The target is an NADPH-dependent FMN reductase from Actinomycetes.

Target sequence: MLDEPAPALFGEYRHPHTNRWAETVASFDGFVFVTPEYNHSAPGALKNAIDFLFAEWNNKAAGFVSHGVHGGVRAVEHLRQVMTEVQVANVRTQVALSAFTDFEITDPARPGMITPGPHQEPTLVELLDEVIAWSGALRTLRHQVAAA

Starting minibinder sequence: GVVVIVVVAPKRGGKYVVQIIFFDDDDDDDDSDELLLSLVKFLVKAQKKSGRFRIEPNVSSLNEFFGERTERDEELSRRASEVIEDVVDDDDD

Structure prediction before any mutation:
């Protein structure tokens, strides 16, 4: 659970676990968040991991894979706003896995195993290629800003 | 459920490297294990079709940063790594 006394915007982290997470996130150029949808939104654990940091996210790329009864698309809409706040460029392509067509469900109260419909794999390939391409472009941006 | 963060590292050897960080908030749910493993298989298929990235076999848990690592997390990381390594071994030919 988020345990930093100051807002992440100030970059004044006190705890070793926050510094480890910061170092980890700082080392990456892009992200794909894979999330269920809980109560119309993203899981608290994912939001908590995002909220620990600010600058370490900046000027990087992100994309989304979601799943749920409604494909998890409401969680993604919330996360896109969060990513905008921390200056992350969001690629347009997303994978939305429907509980009705993209899962083998043996218990309707549980998500089951992903058995993706035929369009999902090409969409995932497109998503990953976009995130990788934008990650490279934004790495160049970060290096230009640092050299100035 | 299971949350996954797929992270893109800087290039090594002419390809981007992708790493997997997961969080499973359901300690007793075998269906969450199957969800993660089927997601990893889905990512492996995309790796084969794209050819632009390589998935790092070492799979991490978000609990390494914000929680206590459990034997279940270690088992799940190992099983996910095995799914990834089967594809990597095929590419060595």
């Amino acid at each position: 659970m988020l345990d930093e006394p100051a807002p992440a915007l100030f970059g004044e982290y006190r705890h070793p676990h926050t510094n480890r997470w910061a170092e980890t996130v700082a080392s990456f150029d892009g992200f794909v968040f894979v999330t269920p949808e809980y109560n119309h939104s993203a899981p608290g654990a994912l939001k908590n991991a995002i909220d620990f940091l600010f600058a370490e996210w900046n000027n990087k790329a992100a994309g989304f894979v979601s799943h749920g009864v409604h494909g998890g698309v409401r969680a993604v809409e919330h996360l896109r706003q969060v990513m905008t706040e921390v200056q992350v460029a969001n690629v347009r392509t997303q994978v939305a896995l429907s509980a009705f067509t993209d899962f083998e469900i043996t218990d309707p109260a549980r998500p089951g195993m992903i058995t993706p419909g035929p369009h999902q794999e090409p969409t995932l390939v497109e998503l990953l290629d976009e995130v990788i391409a934008w990650s490279g472009a934004l790495r160049t941006l970060r290096h230009q800003v640092a050299a100035a | 459920g299971v949350v996954v963060i797929v992270v893109v590292a800087p290039k090594r050897g002419g390809k981007y490297v992708v790493q997997i960080i997961f969080f499973d908030d359901d300690d007793d749910d075998d269906d969450s294990d199957e969800l993660l493993l089927s997601l990893v298989k889905f990512l492996v298929k995309a790796q084969k079709k794209s050819g632009r990235f390589r998935i790092e076999p070492n799979v991490s848990s978000l609990n390494e940063f914000f929680g206590e690592r459990t034997e279940r997390d270690e088992e799940l990381s190992r099983r996910a790594s095995e799914v990834i390594e089967d594809v990597v071994d095929d590419d060595d030919d």

All structures and binding effects described here are computed predictions, not measurements.

## Variant 1: Val6 and Glu34

The binder gets leucine in place of Val6 and lysine in place of Glu34. Val6, in its first strand, rests against target Val32 and shares a backbone hydrogen bond with it. Glu34, in its first helix, only grazes target Met113.

Predicted binding parallels the starting design, which stays. Leu6 keeps both interactions and Lys34 remains peripheral, which probably explains why the charge reversal matters so little.

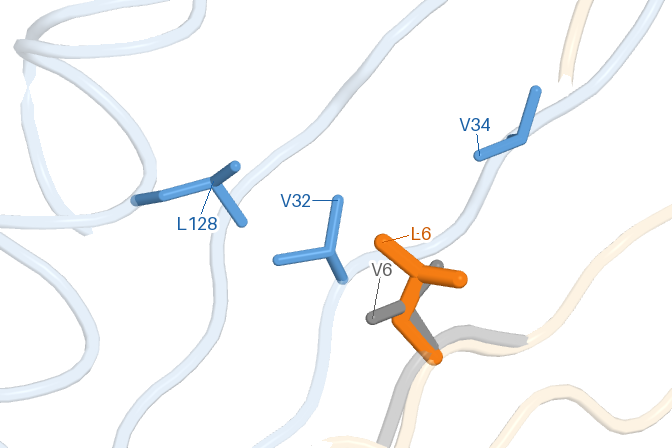
Leucine in place of Val6, with the old side chain gray, the new one orange, and target Val32, Val34 and Leu128 blue. The close-ups each come from a single predicted structure, whose polar contacts are dashed; the text follows the consensus of the predictions, so the two can differ.

## Variant 2: Asp31, Phe42 and Glu64

This variant has glutamate in place of Asp31, valine in place of Phe42 and arginine in place of Glu64. In the first helix, Asp31 forms a salt bridge with target Arg110, while Phe42 spreads across target Val95, Pro116, Gln120, Glu121 and Leu124. Glu64, in the second helix, brushes target Arg20.

A great deal of predicted affinity is lost. Val42 reaches only target Ile114, and Glu31 trades the salt bridge for contact with target Pro111. Valine is probably too short to fill the ring's space, though that change isn't tested alone.

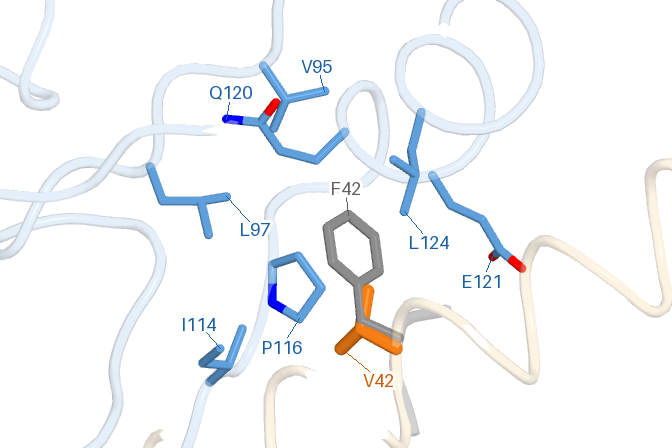
Valine in place of Phe42, with target Val95, Ile114, Pro116 and Leu124.

## Variant 3: Ile5, Gln19 and Ala46

Here we have valine in place of Ile5, phenylalanine in place of Gln19 and tryptophan in place of Ala46. Ile5 touches target Phe33 and Leu46, second-strand Gln19 meets target Phe28, and first-helix Ala46 sits against target Leu124.

Relative to the best design so far, the modelled interaction is much weaker. Val5 touches target Phe31 and Phe33, and Phe19 stays on target Phe28. Trp46 reaches target Val125, Leu128 and Ile132, while binder Leu35, Ser38 and Leu39 lose interactions with target Ile114. The bulky indole may be levering the helix out of position.

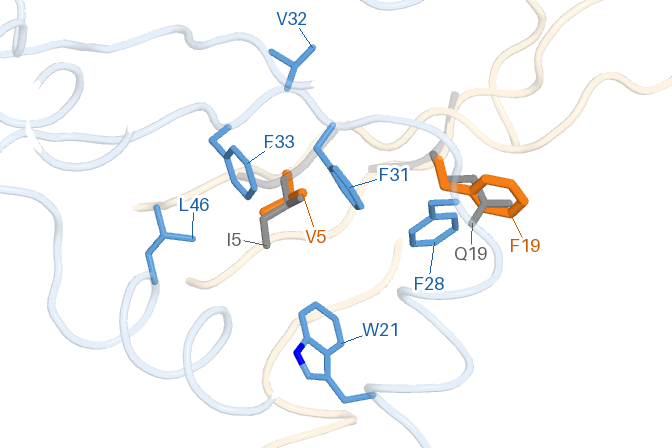
Valine in place of Ile5 and phenylalanine in place of Gln19, with target Phe28, Phe31, Phe33 and Leu46.

## Variant 4: Val8, Phe23 and Ala46

The changes are alanine in place of Val8, methionine in place of Phe23 and leucine in place of Ala46. Val8 pairs with the backbone of target Asp29 and Gly30 and nestles against target Gly30 and Ile132. Second-strand Phe23 touches target Ala45, and Ala46 touches target Leu124.

The combination hurts predicted binding. Met23 keeps its partner and Leu46 adds target Val125, but Ala8 loses both packing and backbone pairing. Alanine may anchor the strand poorly, and extra bulk at position 46 could contribute.

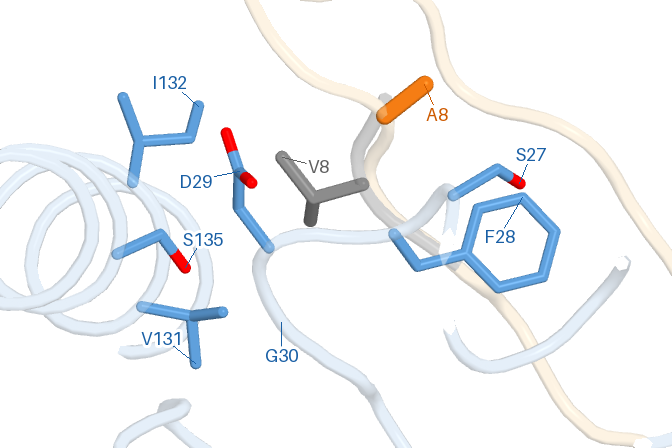
Alanine in place of Val8, with target Asp29, Gly30 and Ile132.

## Variant 5: Val8, Asp29 and Phe42

The binder takes isoleucine in place of Val8, serine in place of Asp29 and methionine in place of Phe42. Val8 lies against target Gly30 and Ile132, the binder's loop residue Asp29 pairs with target Arg110, and Phe42 covers the patch around target Pro116.

Binding-wise, the variant is predicted to be essentially unchanged. Ser29 gives up the salt bridge, Ile8 preserves valine's contacts, and Met42 touches target Leu97, Ile114, Pro116 and Leu124. A long, flexible hydrophobic chain seems able to stand in for the ring.

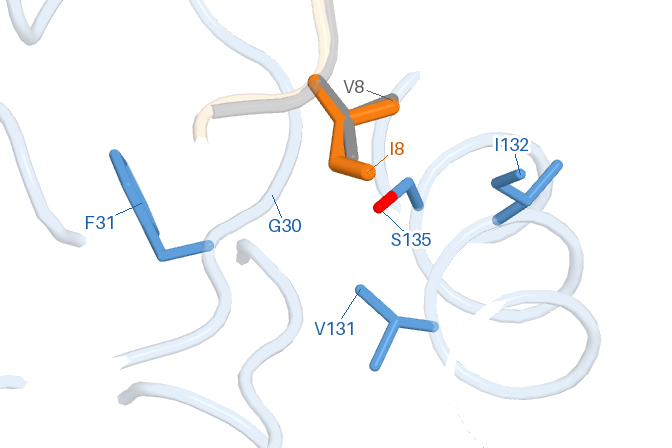
Isoleucine in place of Val8, with target Gly30, Val131 and Ile132.

## Variant 6: Val8 and Phe66

Next come leucine in place of Val8 and methionine in place of Phe66. Val8 contacts target Gly30 and Ile132, while second-helix Phe66 leans on target Trp21, Ala49 and Phe52.

Computed binding is on a par with the best design so far. Leu8 retains the backbone pairing and adds target Val131, and Met66 keeps the ring's partners. Both sites appear to accept different hydrophobic shapes.

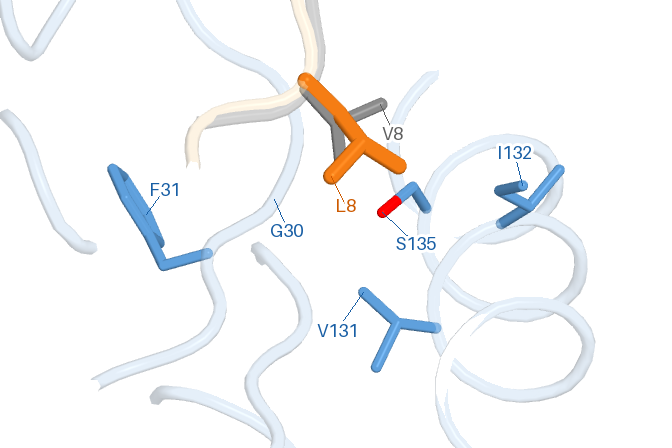
Leucine in place of Val8, with target Gly30, Val131 and Ile132.

## Variant 7: Ile5, Ser38 and Phe53

This one carries glutamine in place of Ile5, valine in place of Ser38 and valine in place of Phe53. Ile5 meets target Phe33 and Leu46, first-helix Ser38 hydrogen-bonds to the backbone of target Ile114, and loop residue Phe53 covers target Leu128 and Ile132.

Predicted affinity is neither gained nor lost. Gln5 makes only glancing contact, Val38 touches target Met113 and Ile114 without the hydrogen bond, and Val53 retains target Ile132. The contacts don't explain why these losses cost so little.

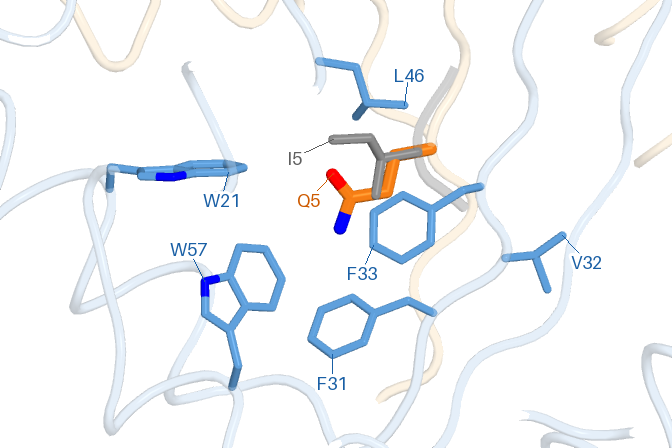
Glutamine in place of Ile5, with target Phe31, Val32, Phe33 and Leu46.

## Variant 8: Pro10 and Phe65

The changes are lysine in place of Pro10 and tyrosine in place of Phe65. Pro10, in the first strand, touches target Arg139. Phe65, in the second helix, lies against target Arg20, Trp21 and Thr24.

The modelled interaction is stronger than in the best design so far, and both changes are carried forward. The Lys10 backbone hydrogen-bonds to target Asp29, while Tyr65 keeps the ring contacts and adds a hydrogen bond to target Thr24. Proline lacks a backbone NH and suits strands poorly, so its removal may help, but neither change is isolated.

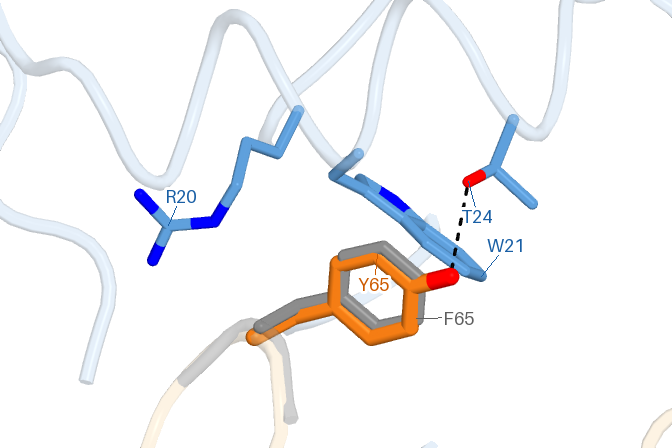
Tyrosine in place of Phe65, with target Arg20, Trp21 and Thr24.

## Variant 9: Val2, Phe23 and Phe66

The binder gets isoleucine in place of Val2, isoleucine in place of Phe23 and glutamate in place of Phe66. Val2 skims the target near Pro36 and Tyr38, Phe23 touches target Ala45, and Phe66 now contacts target His17, Trp21, Ala49 and Phe52.

The set is neutral for predicted binding. Both isoleucines behave much like their predecessors. Glu66 keeps only target His17, and binder Tyr65 exchanges its hydrogen bond to target Thr24 for a backbone one to target Arg20. This patch seems forgiving.

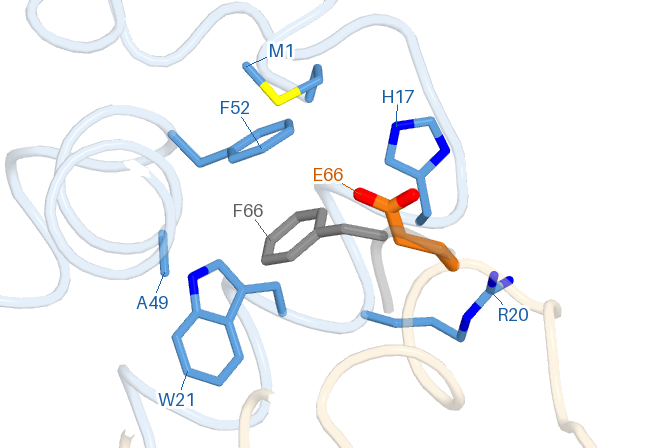
Glutamate in place of Phe66, with target His17, Trp21, Ala49 and Phe52.

## Variant 10: Tyr16, Phe23 and Phe66

Here we have asparagine in place of Tyr16, valine in place of Phe23 and proline in place of Phe66. Second-strand Tyr16 touches target Ile132, Phe23 meets target Ala45, and Phe66 covers the patch around target Trp21.

Binding is predicted to be impaired. Asn16 retains its partner, Val23 hardly reaches target Ala45, and Pro66 keeps target Trp21 and Phe52. Since glutamate at 66 sheds packing without penalty, helix distortion by proline or loss of the Tyr16 ring is a likelier cause.

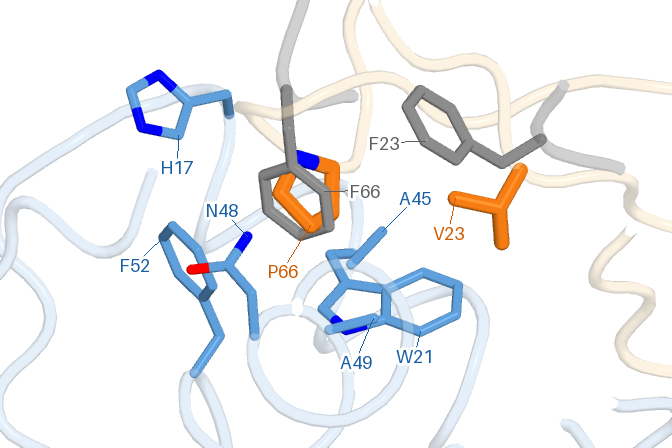
Proline in place of Phe66 and valine in place of Phe23, with target Trp21, Ala45 and Phe52.

## Variant 11: Val7, Lys10 and Asp31

This variant has isoleucine in place of Val7, leucine in place of Lys10 and serine in place of Asp31. Val7 contacts target Phe28 and Phe31, Lys10 bonds to target Asp29, and Asp31 now only brushes target Pro111.

Expected binding parallels the best design so far. Ile7 packs against target Val32 and pairs with its backbone, Leu10 touches target Phe28, and Ser31 stays marginal. Position 10 apparently doesn't require lysine or its hydrogen bond.

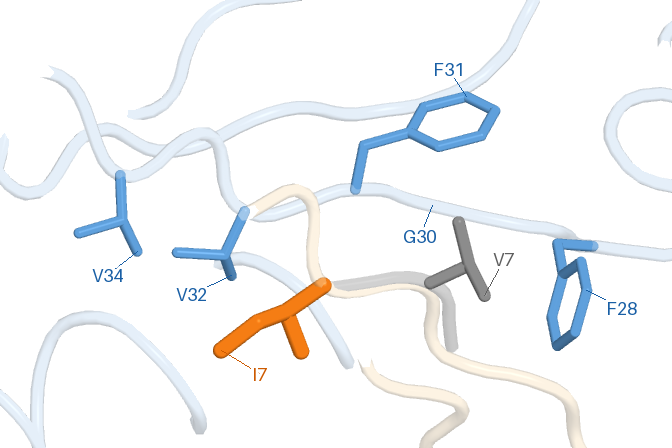
Isoleucine in place of Val7, with target Phe28, Phe31 and Val32.

## Variant 12: Val6, Asp31 and Phe66

Next come tyrosine in place of Val6, isoleucine in place of Asp31 and methionine in place of Phe66. Val6 pairs with target Val32, Asp31 grazes target Pro111, and Phe66 sits on the target's Trp21 patch.

Computed affinity is neither gained nor lost. Tyr6 loses the backbone pairing, Ile31 meets target Arg110, and Met66 holds target Trp21, Ala49 and Phe52. Binder Tyr65 again loses its hydrogen bond to target Thr24, suggesting that bond is dispensable.

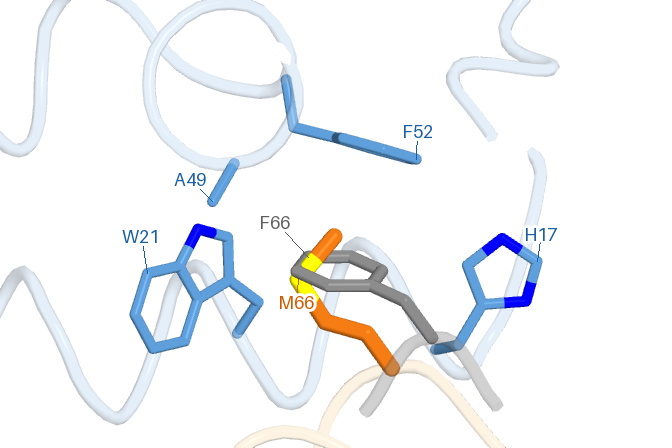
Methionine in place of Phe66, with target His17, Trp21, Ala49 and Phe52.

## Variant 13: Val4, Val7 and Ala9

The first strand takes isoleucine in place of Val4, phenylalanine in place of Val7 and arginine in place of Ala9. Val4 pairs with target Val34, Val7 touches target Phe28 and Phe31, and Ala9 also meets target Phe28.

Relative to the best design so far, the predicted interaction is stronger, and all three changes are kept. Ile4 preserves the pairing, Phe7 extends its contacts to target Trp21 and Val25, and Arg9 adds a hydrogen bond to target Ser27. The ring plausibly fills this aromatic-rich pocket better, although the gain belongs to the set.

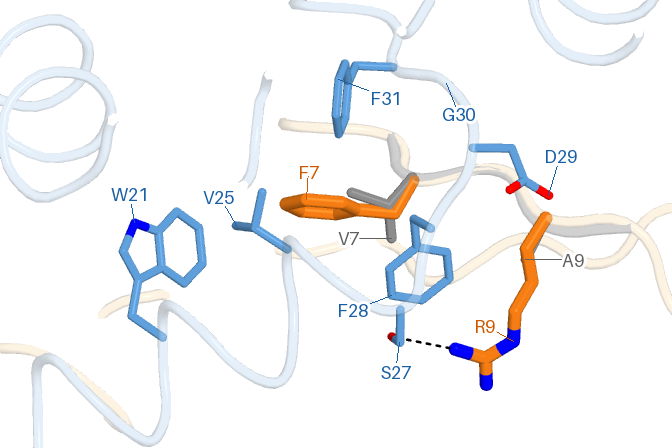
Phenylalanine in place of Val7 and arginine in place of Ala9, with target Trp21, Val25, Ser27, Phe28 and Phe31.

## Variant 14: Ser38, Leu43 and Phe53

The changes are alanine in place of Ser38, tryptophan in place of Leu43 and asparagine in place of Phe53. Ser38 touches target Met113 and bonds to target Ile114, first-helix Leu43 contacts target Val34 and Leu124, and Phe53 covers target Leu128 and Ile132.

Together they hurt predicted binding badly. Ala38 touches target Ile114 without the hydrogen bond, Trp43 meets target Val32, Leu124 and Leu128, and Asn53 has no lasting contact. Binder Val6 and Leu39 also lose packing. Given that valine is tolerated at 38 and 53, crowding by tryptophan and a polar residue at 53 are the main suspects.

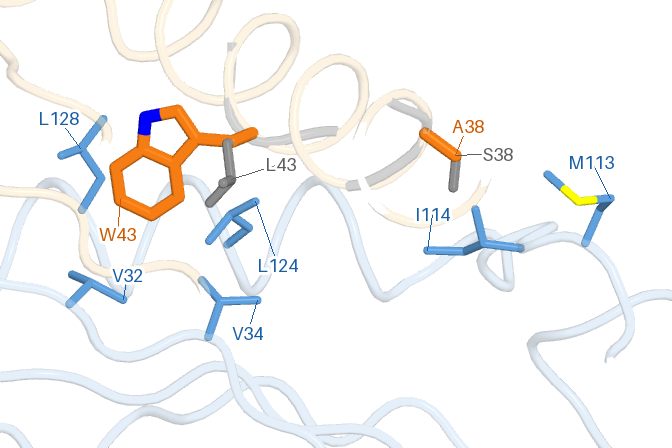
Tryptophan in place of Leu43 and alanine in place of Ser38, with target Val32, Ile114, Leu124 and Leu128.

## Variant 15: Ile4 and Glu64

This one carries leucine in place of Ile4 and aspartate in place of Glu64. Ile4 packs and pairs with target Val34, while Glu64 skims target Arg20.

Binding-wise, the model shows little change. Both new residues reproduce the old contacts, as one might expect of conservative swaps, though binder Leu43 slips off target Val34.

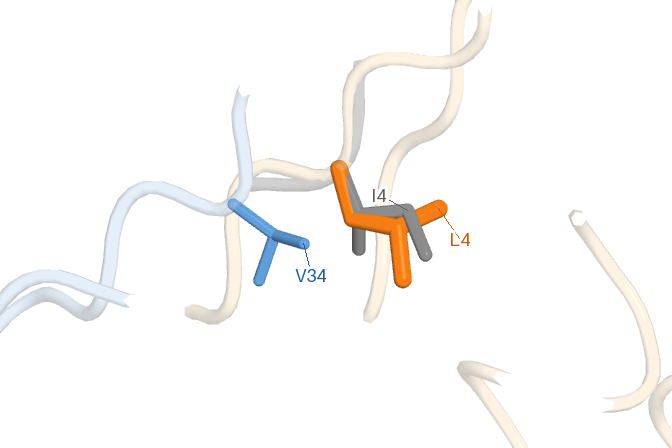
Leucine in place of Ile4, with target Val34.

## Variant 16: Leu35 and Leu62

The binder gets glutamate in place of Leu35 and asparagine in place of Leu62. First-helix Leu35 touches target Phe103 and Pro111, and second-helix Leu62 touches target Trp21 and Ala49.

Predicted binding roughly matches the best design so far. Glu35 keeps target Phe103, while Asn62 disengages. New contacts elsewhere, including a backbone hydrogen bond from binder Val2 to target His67, may compensate.

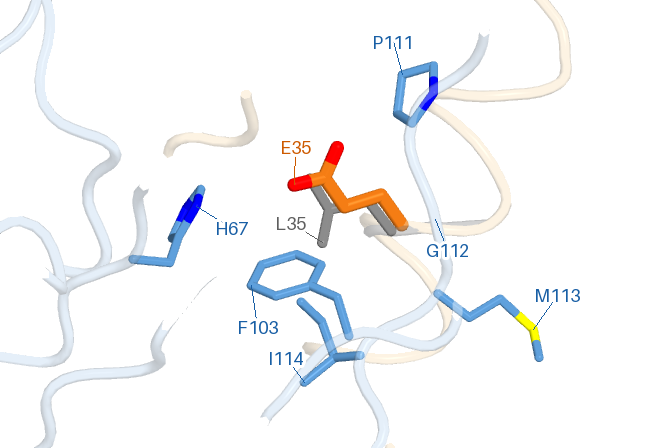
Glutamate in place of Leu35, with target His67, Phe103 and Pro111.

## Variant 17: Phe23 and Leu43

Here we have leucine in place of Phe23 and methionine in place of Leu43. Phe23 rests on target Ala45, and Leu43 on target Val34 and Leu124.

Modelled affinity is neither gained nor lost. Leu23 scarcely reaches its partner, and Met43 contacts target Val32 and Leu124. Flexible methionine probably adapts to a space that rigid tryptophan crowds.

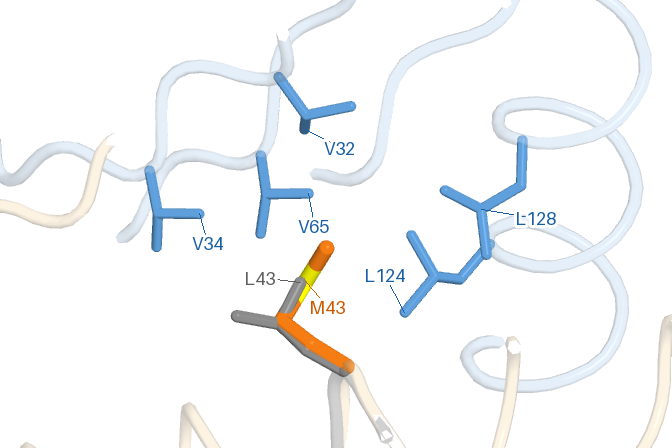
Methionine in place of Leu43, with target Val32, Val34 and Leu124.

## Variant 18: Arg9 and Asp29

The binder takes lysine in place of Arg9 and tryptophan in place of Asp29. Arg9 bonds to target Ser27 and touches target Phe28, while binder Asp29 forms a salt bridge with target Arg110.

The predicted interaction is neither stronger nor weaker than in the best design so far. Lys9 keeps only target Phe28, and Trp29 lies against target Arg110 and Pro111. Either the lost polar interactions contribute little or the new packing offsets them.

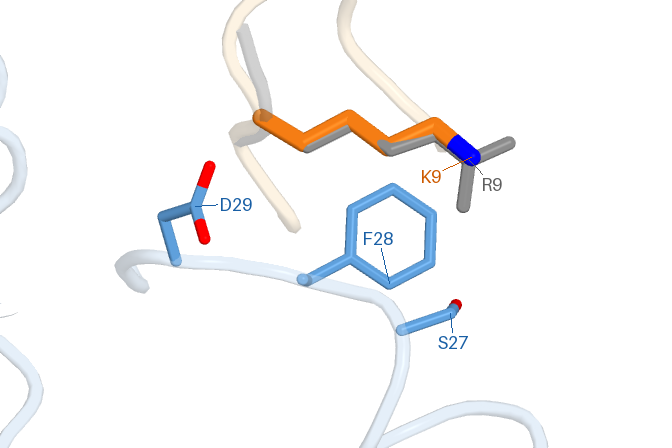
Lysine in place of Arg9, with target Ser27, Phe28 and Asp29.

## What the predictions favor

The best design overall is variant 13, predicted to bind far better than the start. It has isoleucine in place of Val4, phenylalanine in place of Val7, arginine in place of Ala9, lysine in place of Pro10 and tyrosine in place of Phe65.

Final sequence: GVVIIVFVRKKRGGKYVVQIIFFDDDDDDDDSDELLLSLVKFLVKAQKKSGRFRIEPNVSSLNEYFGERTERDEELSRRASEVIEDVVDDDDD

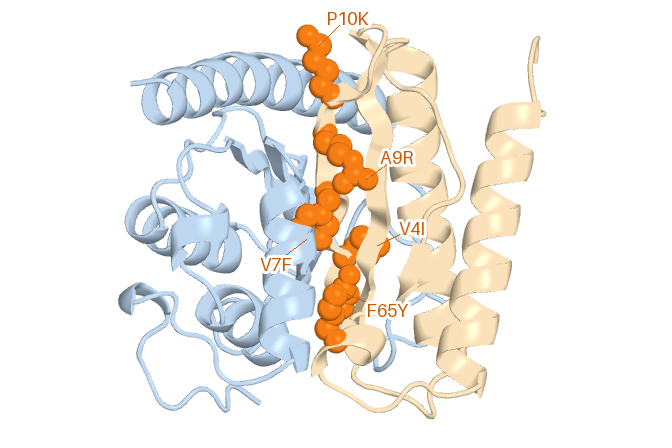
The final complex, with the target pale blue, the binder pale orange and side chains that differ from the start as orange spheres.

Because changes always come in groups, preferences at single positions are inferences. The predictions favor a binder strand that pairs with the target's backbone from Asp29 to Val34. That strand does well with branched hydrophobic residues at 4, 6 and 8, phenylalanine at 7, arginine or lysine at 9, and no proline at 10.

In the binder's first helix, they favor phenylalanine or methionine at 42, leucine or methionine at 43, and a small residue at 46, all facing target Leu124, followed by a hydrophobic loop residue at 53 against target Ile132. Binder Tyr65 suits the target's Trp21 patch, while binder positions 29, 35, 62 and 66 tolerate quite different side chains.

They argue against shrinking binder positions 8 or 42 too far, putting tryptophan at 43 or 46, using asparagine at 16 or 53, and introducing proline into the second helix.